# Designing a minibinder for a YkgJ family cysteine cluster protein

The target is a YkgJ family cysteine cluster protein from a Candidatus Woesearchaeota archaeon.

Target sequence: MTLTIKTKKEDVLKLAPACTCDKCEVGCHYGSGVFVKGQLEPLAKFLNMSLEELKEKYLEEIEKFNTKLYRPKLIKKKGIKELFGLRENKPHGRCIFFDDDKKCTIHQVKPLECQVASGCSGHGDATIAWFDFHYYFNKHDPESVRQYTSYIQNGGRVIQGADLDSLFPTKEEKEKLKKILDYAIVK

Starting binder: MTKEEILKEVFDKMKENGQSESPTAIVFTLRDSAWKEKAKKLKALLREEYKNDEEKLEAIDEFFEEVFK

This is the structural model for those sequences.
Amino acid sequence: MTLTIKTKKEDVLKLAPACTCDKCEVGCHYGSGVFVKGQLEPLAKFLNMSLEELKEKYLEEIEKFNTKLYRPKLIKKKGIKELFGLRENKPHGRCIFFDDDKKCTIHQVKPLECQVASGCSGHGDATIAWFDFHYYFNKHDPESVRQYTSYIQNGGRVIQGADLDSLFPTKEEKEKLKKILDYAIVK
Amino acid sequence: MTKEEILKEVFDKMKENGQSESPTAIVFTLRDSAWKEKAKKLKALLREEYKNDEEKLEAIDEFFEEVFK
Repeated sequence: MTLTIKTKKEDVLKLAPACTCDKCEVGCHYGSGVFVKGQLEPLAKFLNMSLEELKEKYLEEIEKFNTKLYRPKLIKKKGIKELFGLRENKPHGRCIFFDDDKKCTIHQVKPLECQVASGCSGHGDATIAWFDFHYYFNKHDPESVRQYTSYIQNGGRVIQGADLDSLFPTKEEKEKLKKILDYAIVK
Repeated sequence: MTKEEILKEVFDKMKENGQSESPTAIVFTLRDSAWKEKAKKLKALLREEYKNDEEKLEAIDEFFEEVFK
């Protein structure tokens, strides 16, 4: 199955079945997945704490394409980038909810990104690109469009249907896109 | 082979597979049996490079524990 912008969440989740395997655990050693709207309240209830305490103690904000979402904080932020000369400009560390014995302690209420981008999936970065398109990118926010354009220009993964020509197919939409991008250049 | 040469091969393989440069993707690339000897060599080269850095040695050992699982 090829992931496109039209692929439904339910179908993406079928590609990444609920998994407790070792591959999924590796991701928790080096990062955390992002929660979407509506997920924080069940998490707070599961942890028996207020939403405010949850955000302060266990979560951090992350922003892409001018959209802010929450993810679990990272601990043990060792110099992995230095060891391997990694060029990615993002922190790496162990998810605060990961335990060596119990594994993911919030598995039942884990971030949607963790659900769709499982290590068992054969789709790699395509599931991340699908997630980012649907939960970060906002076609109706000029700043989101500028940041998305920059992401593409810097070699970011683009799933089928998510290229700028496909997203802005009419002459009027392309003229609007040009004005959005020219504003960023002039400014 | 040097550390740099092994890493270049790893990153080239990751690019071939559509993977970004992430620690998780490196683990999965090195887990393939075709990479077993290079993974052992890479660990040894990193441990020698950072032999006087206990935090880095711990990070190396933890990383390769995942690789050799």

All structures and binding effects described here are computational predictions, with no experimental measurements behind them.

## Binder helices 3 and 4

True or false: Y50F is predicted to boost the binder's affinity for the target.

Result: False; predicted affinity stays about level. In helix 3, either ring rests against the target's Leu83, which suggests that the tyrosine hydroxyl adds little. The starting design remains the reference, meaning the best design so far, on which each variant is built.

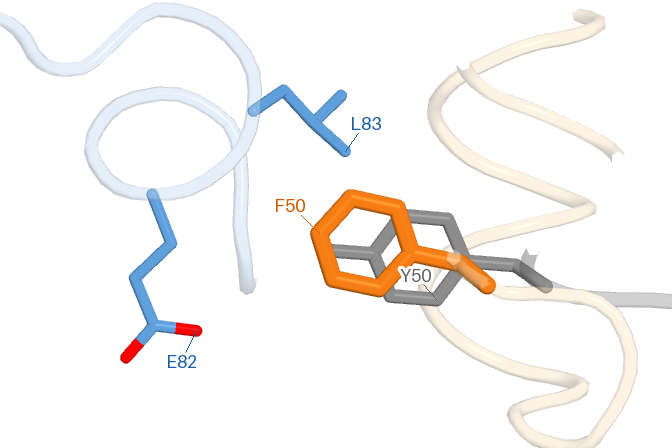
Y50F beside the target's Glu82 and Leu83, with the old side chain in gray, the new one in orange and target residues in blue. The close-ups each come from a single predicted structure, whose polar contacts are dashed; the text counts only contacts that most of the models share.

Is E55D a help, a hindrance or neither for predicted binding?

Result: Neither, really. Glu55 in helix 4 only grazes the target's Lys78, whereas aspartate lies against it and forms a salt bridge. Exposed charge pairs compete with water, which may explain the lack of benefit. The reference keeps Glu55.

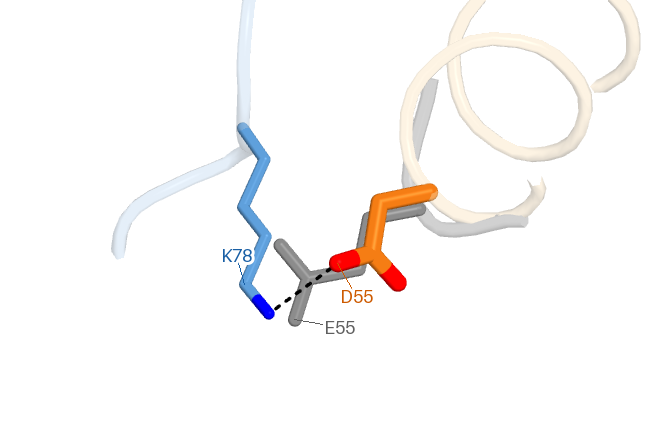
E55D with the target's Lys78.

Any predicted binding penalty from E62D?

Result: None, and no real bonus either. Glu62 in helix 4 brushes the target's Tyr30 and Lys76, while aspartate brushes only Tyr30. Shortening an acid so loosely engaged appears to matter little, and the reference is unchanged.

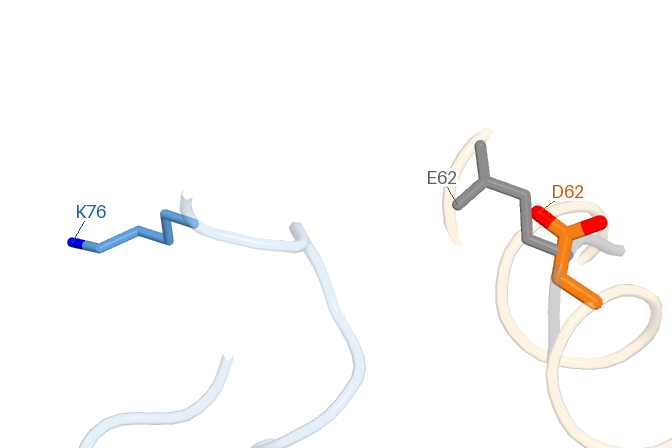
E62D with the target's Lys76.

Would A59D be expected to compromise the binder's hold on the target?

Result: Unlikely; the predicted hold tightens. Ala59 in helix 4 sits against the target's Lys78. Aspartate keeps that contact and adds a hydrogen bond to the backbone of the target's Gly79. A short acid plausibly suits this loop, which offers both a backbone partner and positively charged lysines. A59D enters the reference.

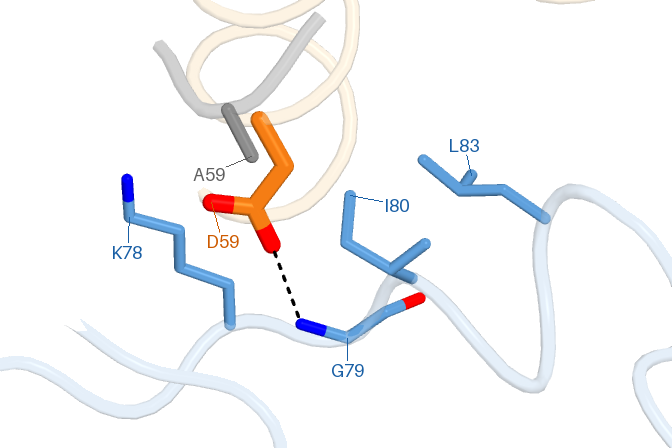
A59D among the target's Lys78, Gly79, Ile80 and Leu83.

Would K56F leave the modelled binder gripping any differently from the reference?

Result: Yes, more weakly. Lys56 in helix 4 lies against the target's Glu82 and Leu83, and phenylalanine reaches Gly79 as well. Elsewhere, however, binder Phe11 loses the target's Leu86, Leu46 loses Phe84, and Glu58 loses its salt bridge to Lys76. The rigid ring may fit locally at the expense of the wider interface. It is not kept.

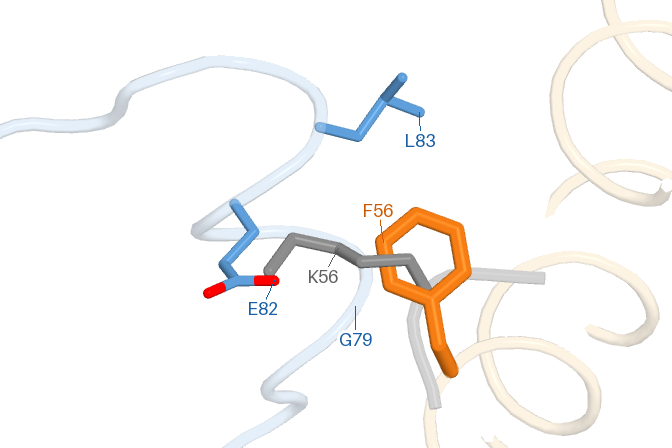
K56F against the target's Gly79, Glu82 and Leu83.

## Binder helix 2 and the surrounding interface

Does P23Q/T24Q reduce how well the binder is predicted to hold on?

Result: Yes, the predicted hold is greatly reduced. In the reference, Pro23 of helix 2 nestles among the target's Tyr30, Ile80, Leu86 and His92, and Thr24 meets Val26. The variant cannot be placed reliably on the target, so its contacts are unknown. Long, polar side chains may suit this largely nonpolar surface poorly, but neither substitution can be blamed alone. Both are dropped.

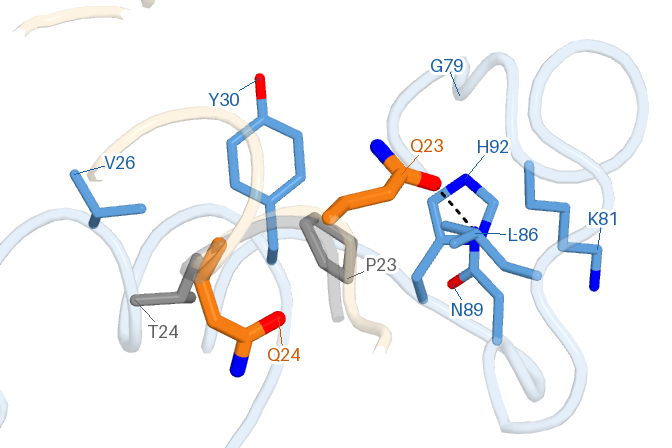
P23Q/T24Q with target residues including Val26, Tyr30, Leu86 and His92.

True or false: K3Y would raise the computed affinity.

Result: False; computed affinity goes down. Lys3 in helix 1 makes only glancing contact with the target's Leu83, and tyrosine finds no lasting partner on the target. So small a contact change does not explain the decline. Lys3 stays.

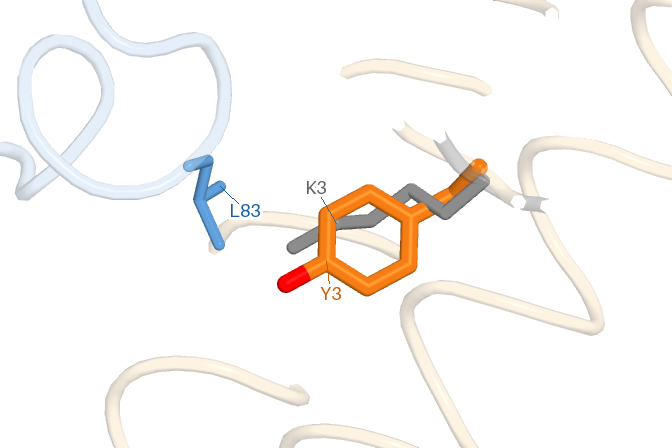
K3Y with the target's Leu83.

What is the verdict on T24V/E66D for predicted binding: a help, a hindrance or neither?

Result: A help. Valine in helix 2 keeps threonine's contact with the target's Val26 and adds Tyr30. In helix 4, Glu66 only skims the target's Val26, His29 and Tyr30, whereas aspartate hydrogen-bonds to His29 and Tyr30 and rests against the latter. Binder Lys69 also gains a salt bridge to the target's Glu25.

Replacing threonine's hydroxyl with a methyl plausibly suits the nonpolar surface, and the shorter acid may be better placed for hydrogen bonding. Their separate contributions are unknown, and both join the reference.

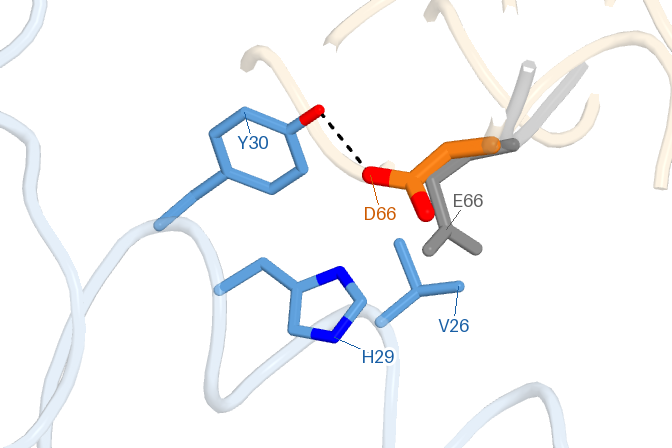
E66D beside the target's Val26, His29 and Tyr30.

Does I26L carry a binding penalty in the predictions?

Result: No, nor an appreciable bonus. Both side chains meet the target's Phe84 from helix 2. Binder Val27 gains contact with the target's Tyr30, and Phe64 with Phe84, to no clear effect. The site seems to accept either of these similarly sized hydrophobic residues, and Ile26 is retained.

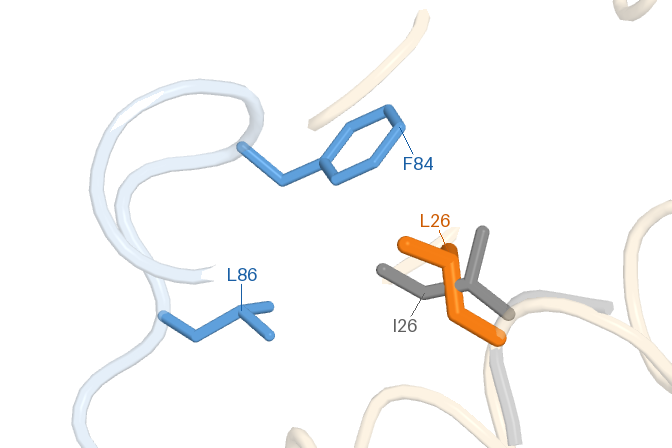
I26L near the target's Phe84 and Leu86.

Is Q19F/D66S likely to compromise the modelled hold?

Result: Yes, and severely. In the loop before helix 2, Gln19 is only just in touch with the target's Asp125, while phenylalanine settles against Gly124. Serine at 66 gives up aspartate's hydrogen bonds to the target's His29 and Tyr30 and merely grazes Val26. Binder Val24 also loses Tyr30, and Lys69 loses its salt bridge to the target's Asp22. The missing polar contacts are a plausible cause, though Phe19 may contribute. Neither substitution is kept.

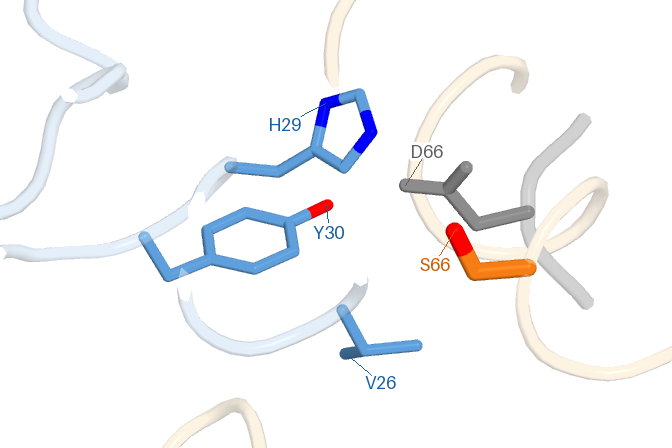
D66S with the target's Val26, His29 and Tyr30.

## Binder helix 4 and its neighbors in helix 2

Would K56L be predicted to bind any differently from the reference?

Result: Yes, more strongly. Lys56 touches only the target's Leu83 in this reference, while leucine covers Gly79, Glu82 and Leu83. Binder Pro23 loses contact with the target's Leu86, but K56L is carried forward.

Phenylalanine reached the same target residues and fared worse, so the list of contacts cannot explain the gain. The likely difference is shape: leucine may supply nonpolar surface without the bulk of a flat ring.

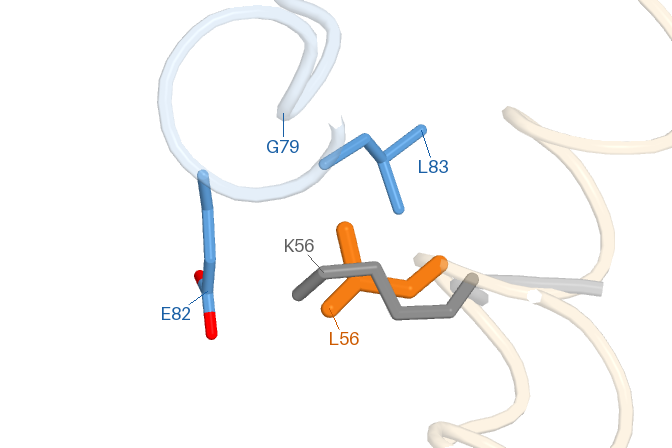
K56L against the target's Gly79, Glu82 and Leu83.

Does P23Y/D59W weaken the computed hold on the target?

Result: Yes, by a large margin. Pro23 contacts the target's Tyr30, Ile80 and His92. Tyrosine keeps Tyr30 and His92, adds Phe84 and Leu86, and hydrogen-bonds to the Ile80 backbone. Tryptophan at 59 lies against the target's Tyr30, Leu83 and Phe84, abandoning aspartate's salt bridge to Lys76, contact with Lys78 and hydrogen bond to Gly79.

Binder Leu56 also loses the target's Gly79 and Glu82, and Glu62 its salt bridge to Lys78. Together, the rings seem to trade a well-matched attachment to the target's loop for less useful bulk. The reference stands.

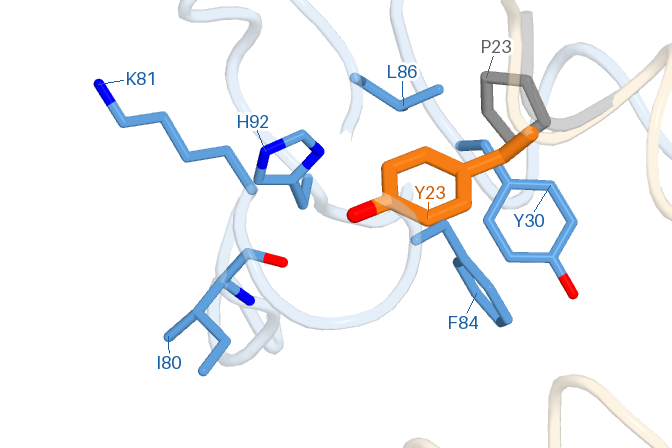
P23Y among the target's Tyr30, Ile80, Phe84, Leu86 and His92.

True or false: F28D/F63V is expected to boost affinity.

Result: False; expected affinity falls sharply. Phe28 in helix 2 covers the target's Lys23 and Val26, whereas aspartate makes no sustained contact. Phe63 in helix 4 spans the target's Tyr30, Ile80 and Phe84, and valine no longer reaches Ile80. Binder Ser20, Val24 and Leu46 lose contacts too. Removing both rings probably strips away useful hydrophobic surface, though the share of each is unknown. Both phenylalanines stay.

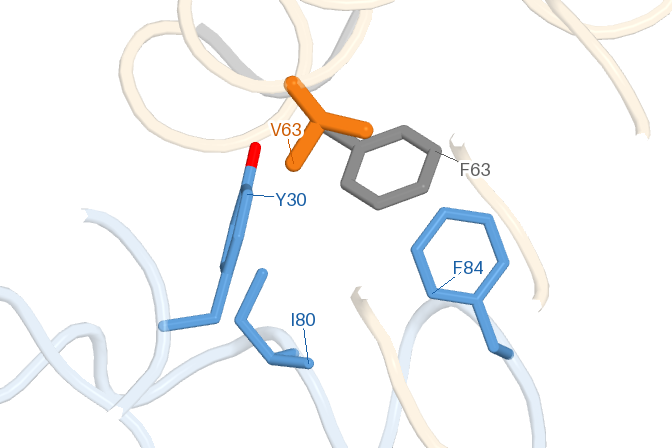
F63V with the target's Tyr30, Ile80 and Phe84.

Would D59E/D66E help predicted binding, hinder it or do neither?

Result: It is a major hindrance. Glutamate at 59 still touches the target's Lys78 and hydrogen-bonds to the loop backbone, now at both Lys78 and Gly79, but lacks aspartate's salt bridge to Lys76. Glutamate at 66 keeps the hydrogen bond to the target's His29 and shifts from Tyr30 toward Val26. Binder Ser20 loses a hydrogen bond to the target's Asp125.

Charge is unchanged, so side-chain length and flexibility are the likely issue, at one position or both. The aspartates remain.

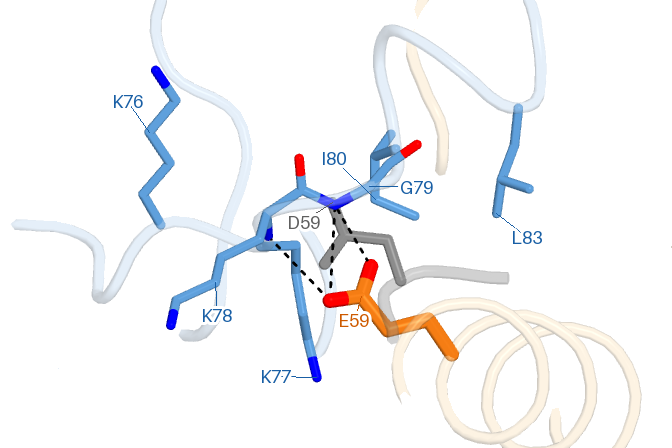
D59E beside the target's Lys76, Lys77, Lys78 and Gly79.

## Binder helices 1 and 2

Any computed binding penalty from V24P?

Result: Yes, a penalty. Val24 here contacts only the target's Val26, and proline adds Gly27 and Tyr30. However, the nearby salt bridge from binder Glu21 to the target's Arg87 disappears. A second proline directly after Pro23 may constrain the start of helix 2 and shift the preceding loop. Val24 is retained.

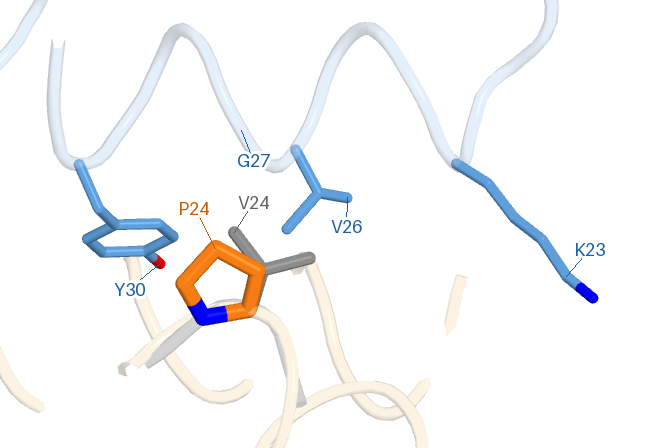
V24P with the target's Lys23, Val26, Gly27 and Tyr30.

Would E16K be likely to loosen the predicted hold?

Result: Unlikely; the predicted hold stays about the same. Neither glutamate nor lysine at this helix 1 position makes persistent contact with the target, which probably explains why reversing the charge matters so little. The reference keeps Glu16.

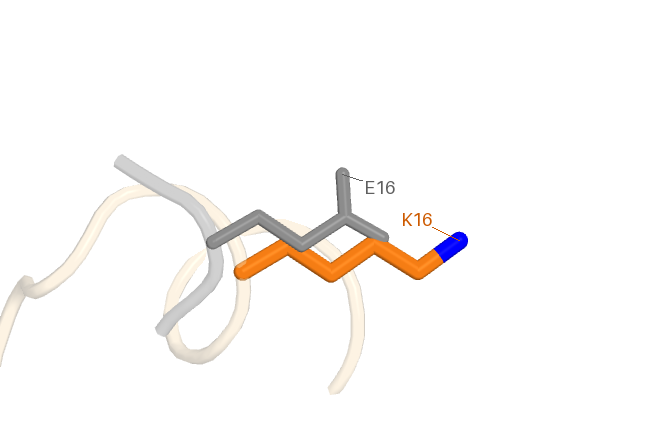
E16K, with no target residue close enough to be drawn.

Would I26P change modelled binding relative to the reference?

Result: Yes, it becomes far weaker. Ile26 rests on the target's Phe84, while the proline variant has no dependable placement on the target. Proline lacks the backbone NH used in helical hydrogen bonding, so it may distort helix 2 as well as remove the hydrophobic contact that both isoleucine and leucine provide. It is not adopted.

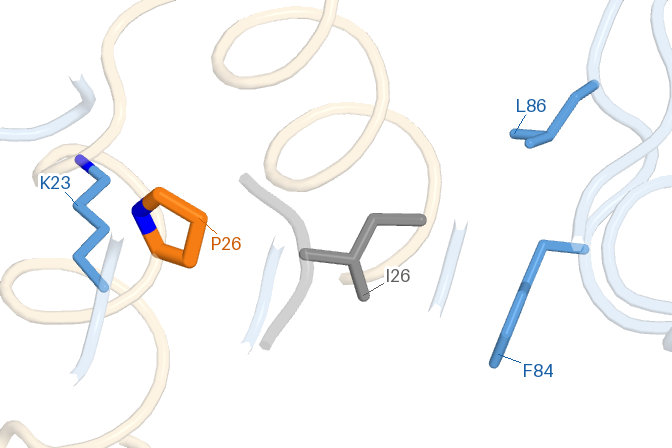
I26P, with the variant laid onto the reference's pose, near the target's Lys23, Phe84 and Leu86.

## The whole interface

The best design overall carries T24V/K56L/D59 in place of Ala/E66D, that is, the four substitutions T24V, K56L, A59D and E66D. It is predicted to bind far better than the starting design, and its interface is modelled with confidence.

Final binder: MTKEEILKEVFDKMKENGQSESPVAIVFTLRDSAWKEKAKKLKALLREEYKNDEELLEDIDEFFEDVFK

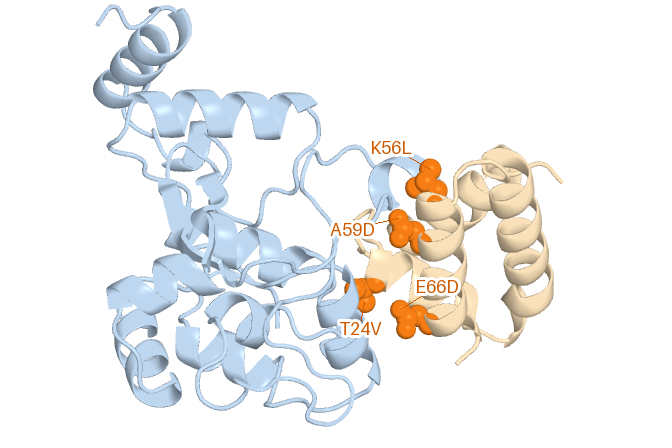
The final complex, with the target in pale blue, the binder in pale orange and the side chains that differ from the start as orange spheres.

## What this target wants from a binder

The predictions favor a hydrophobic center fitted to the target's Val26, Tyr30, Ile80, Leu83 and Phe84. Binder helix 2 supplies Pro23, Val24, isoleucine or leucine at 26, Val27 and Phe28. Helix 4 supplies Leu56, Ile60 and Phe63, and either tyrosine or phenylalanine serves at 50. Binder Leu7, Phe11 and Leu46 complete the cover over the target's Phe84 and Leu86, although their roles were not tested by substitution.

Around that center, the predictions favor short acids: Asp59 facing the target's Lys76 to Gly79 loop, and Asp66 facing its His29 and Tyr30. The evidence for Asp59 includes a single substitution, while Asp66 was only tested in pairs. The model also places binder Ser20 against the target's Asp125, Glu21 against Arg87, Arg31 and Lys69 against Asp22, and Glu58 and Glu62 against the loop lysines. Binder positions 16, 55 and 62 tolerate the changes tried.

The predictions disfavor proline at 24 or 26, phenylalanine at 56 and tyrosine at 3. They strongly disfavor the paired changes that replace Pro23, remove the rings at 28 and 63, or give up the aspartate at 59 or 66. Across these variants, a side chain of suitable size and chemistry appears to matter more than how many target residues it touches.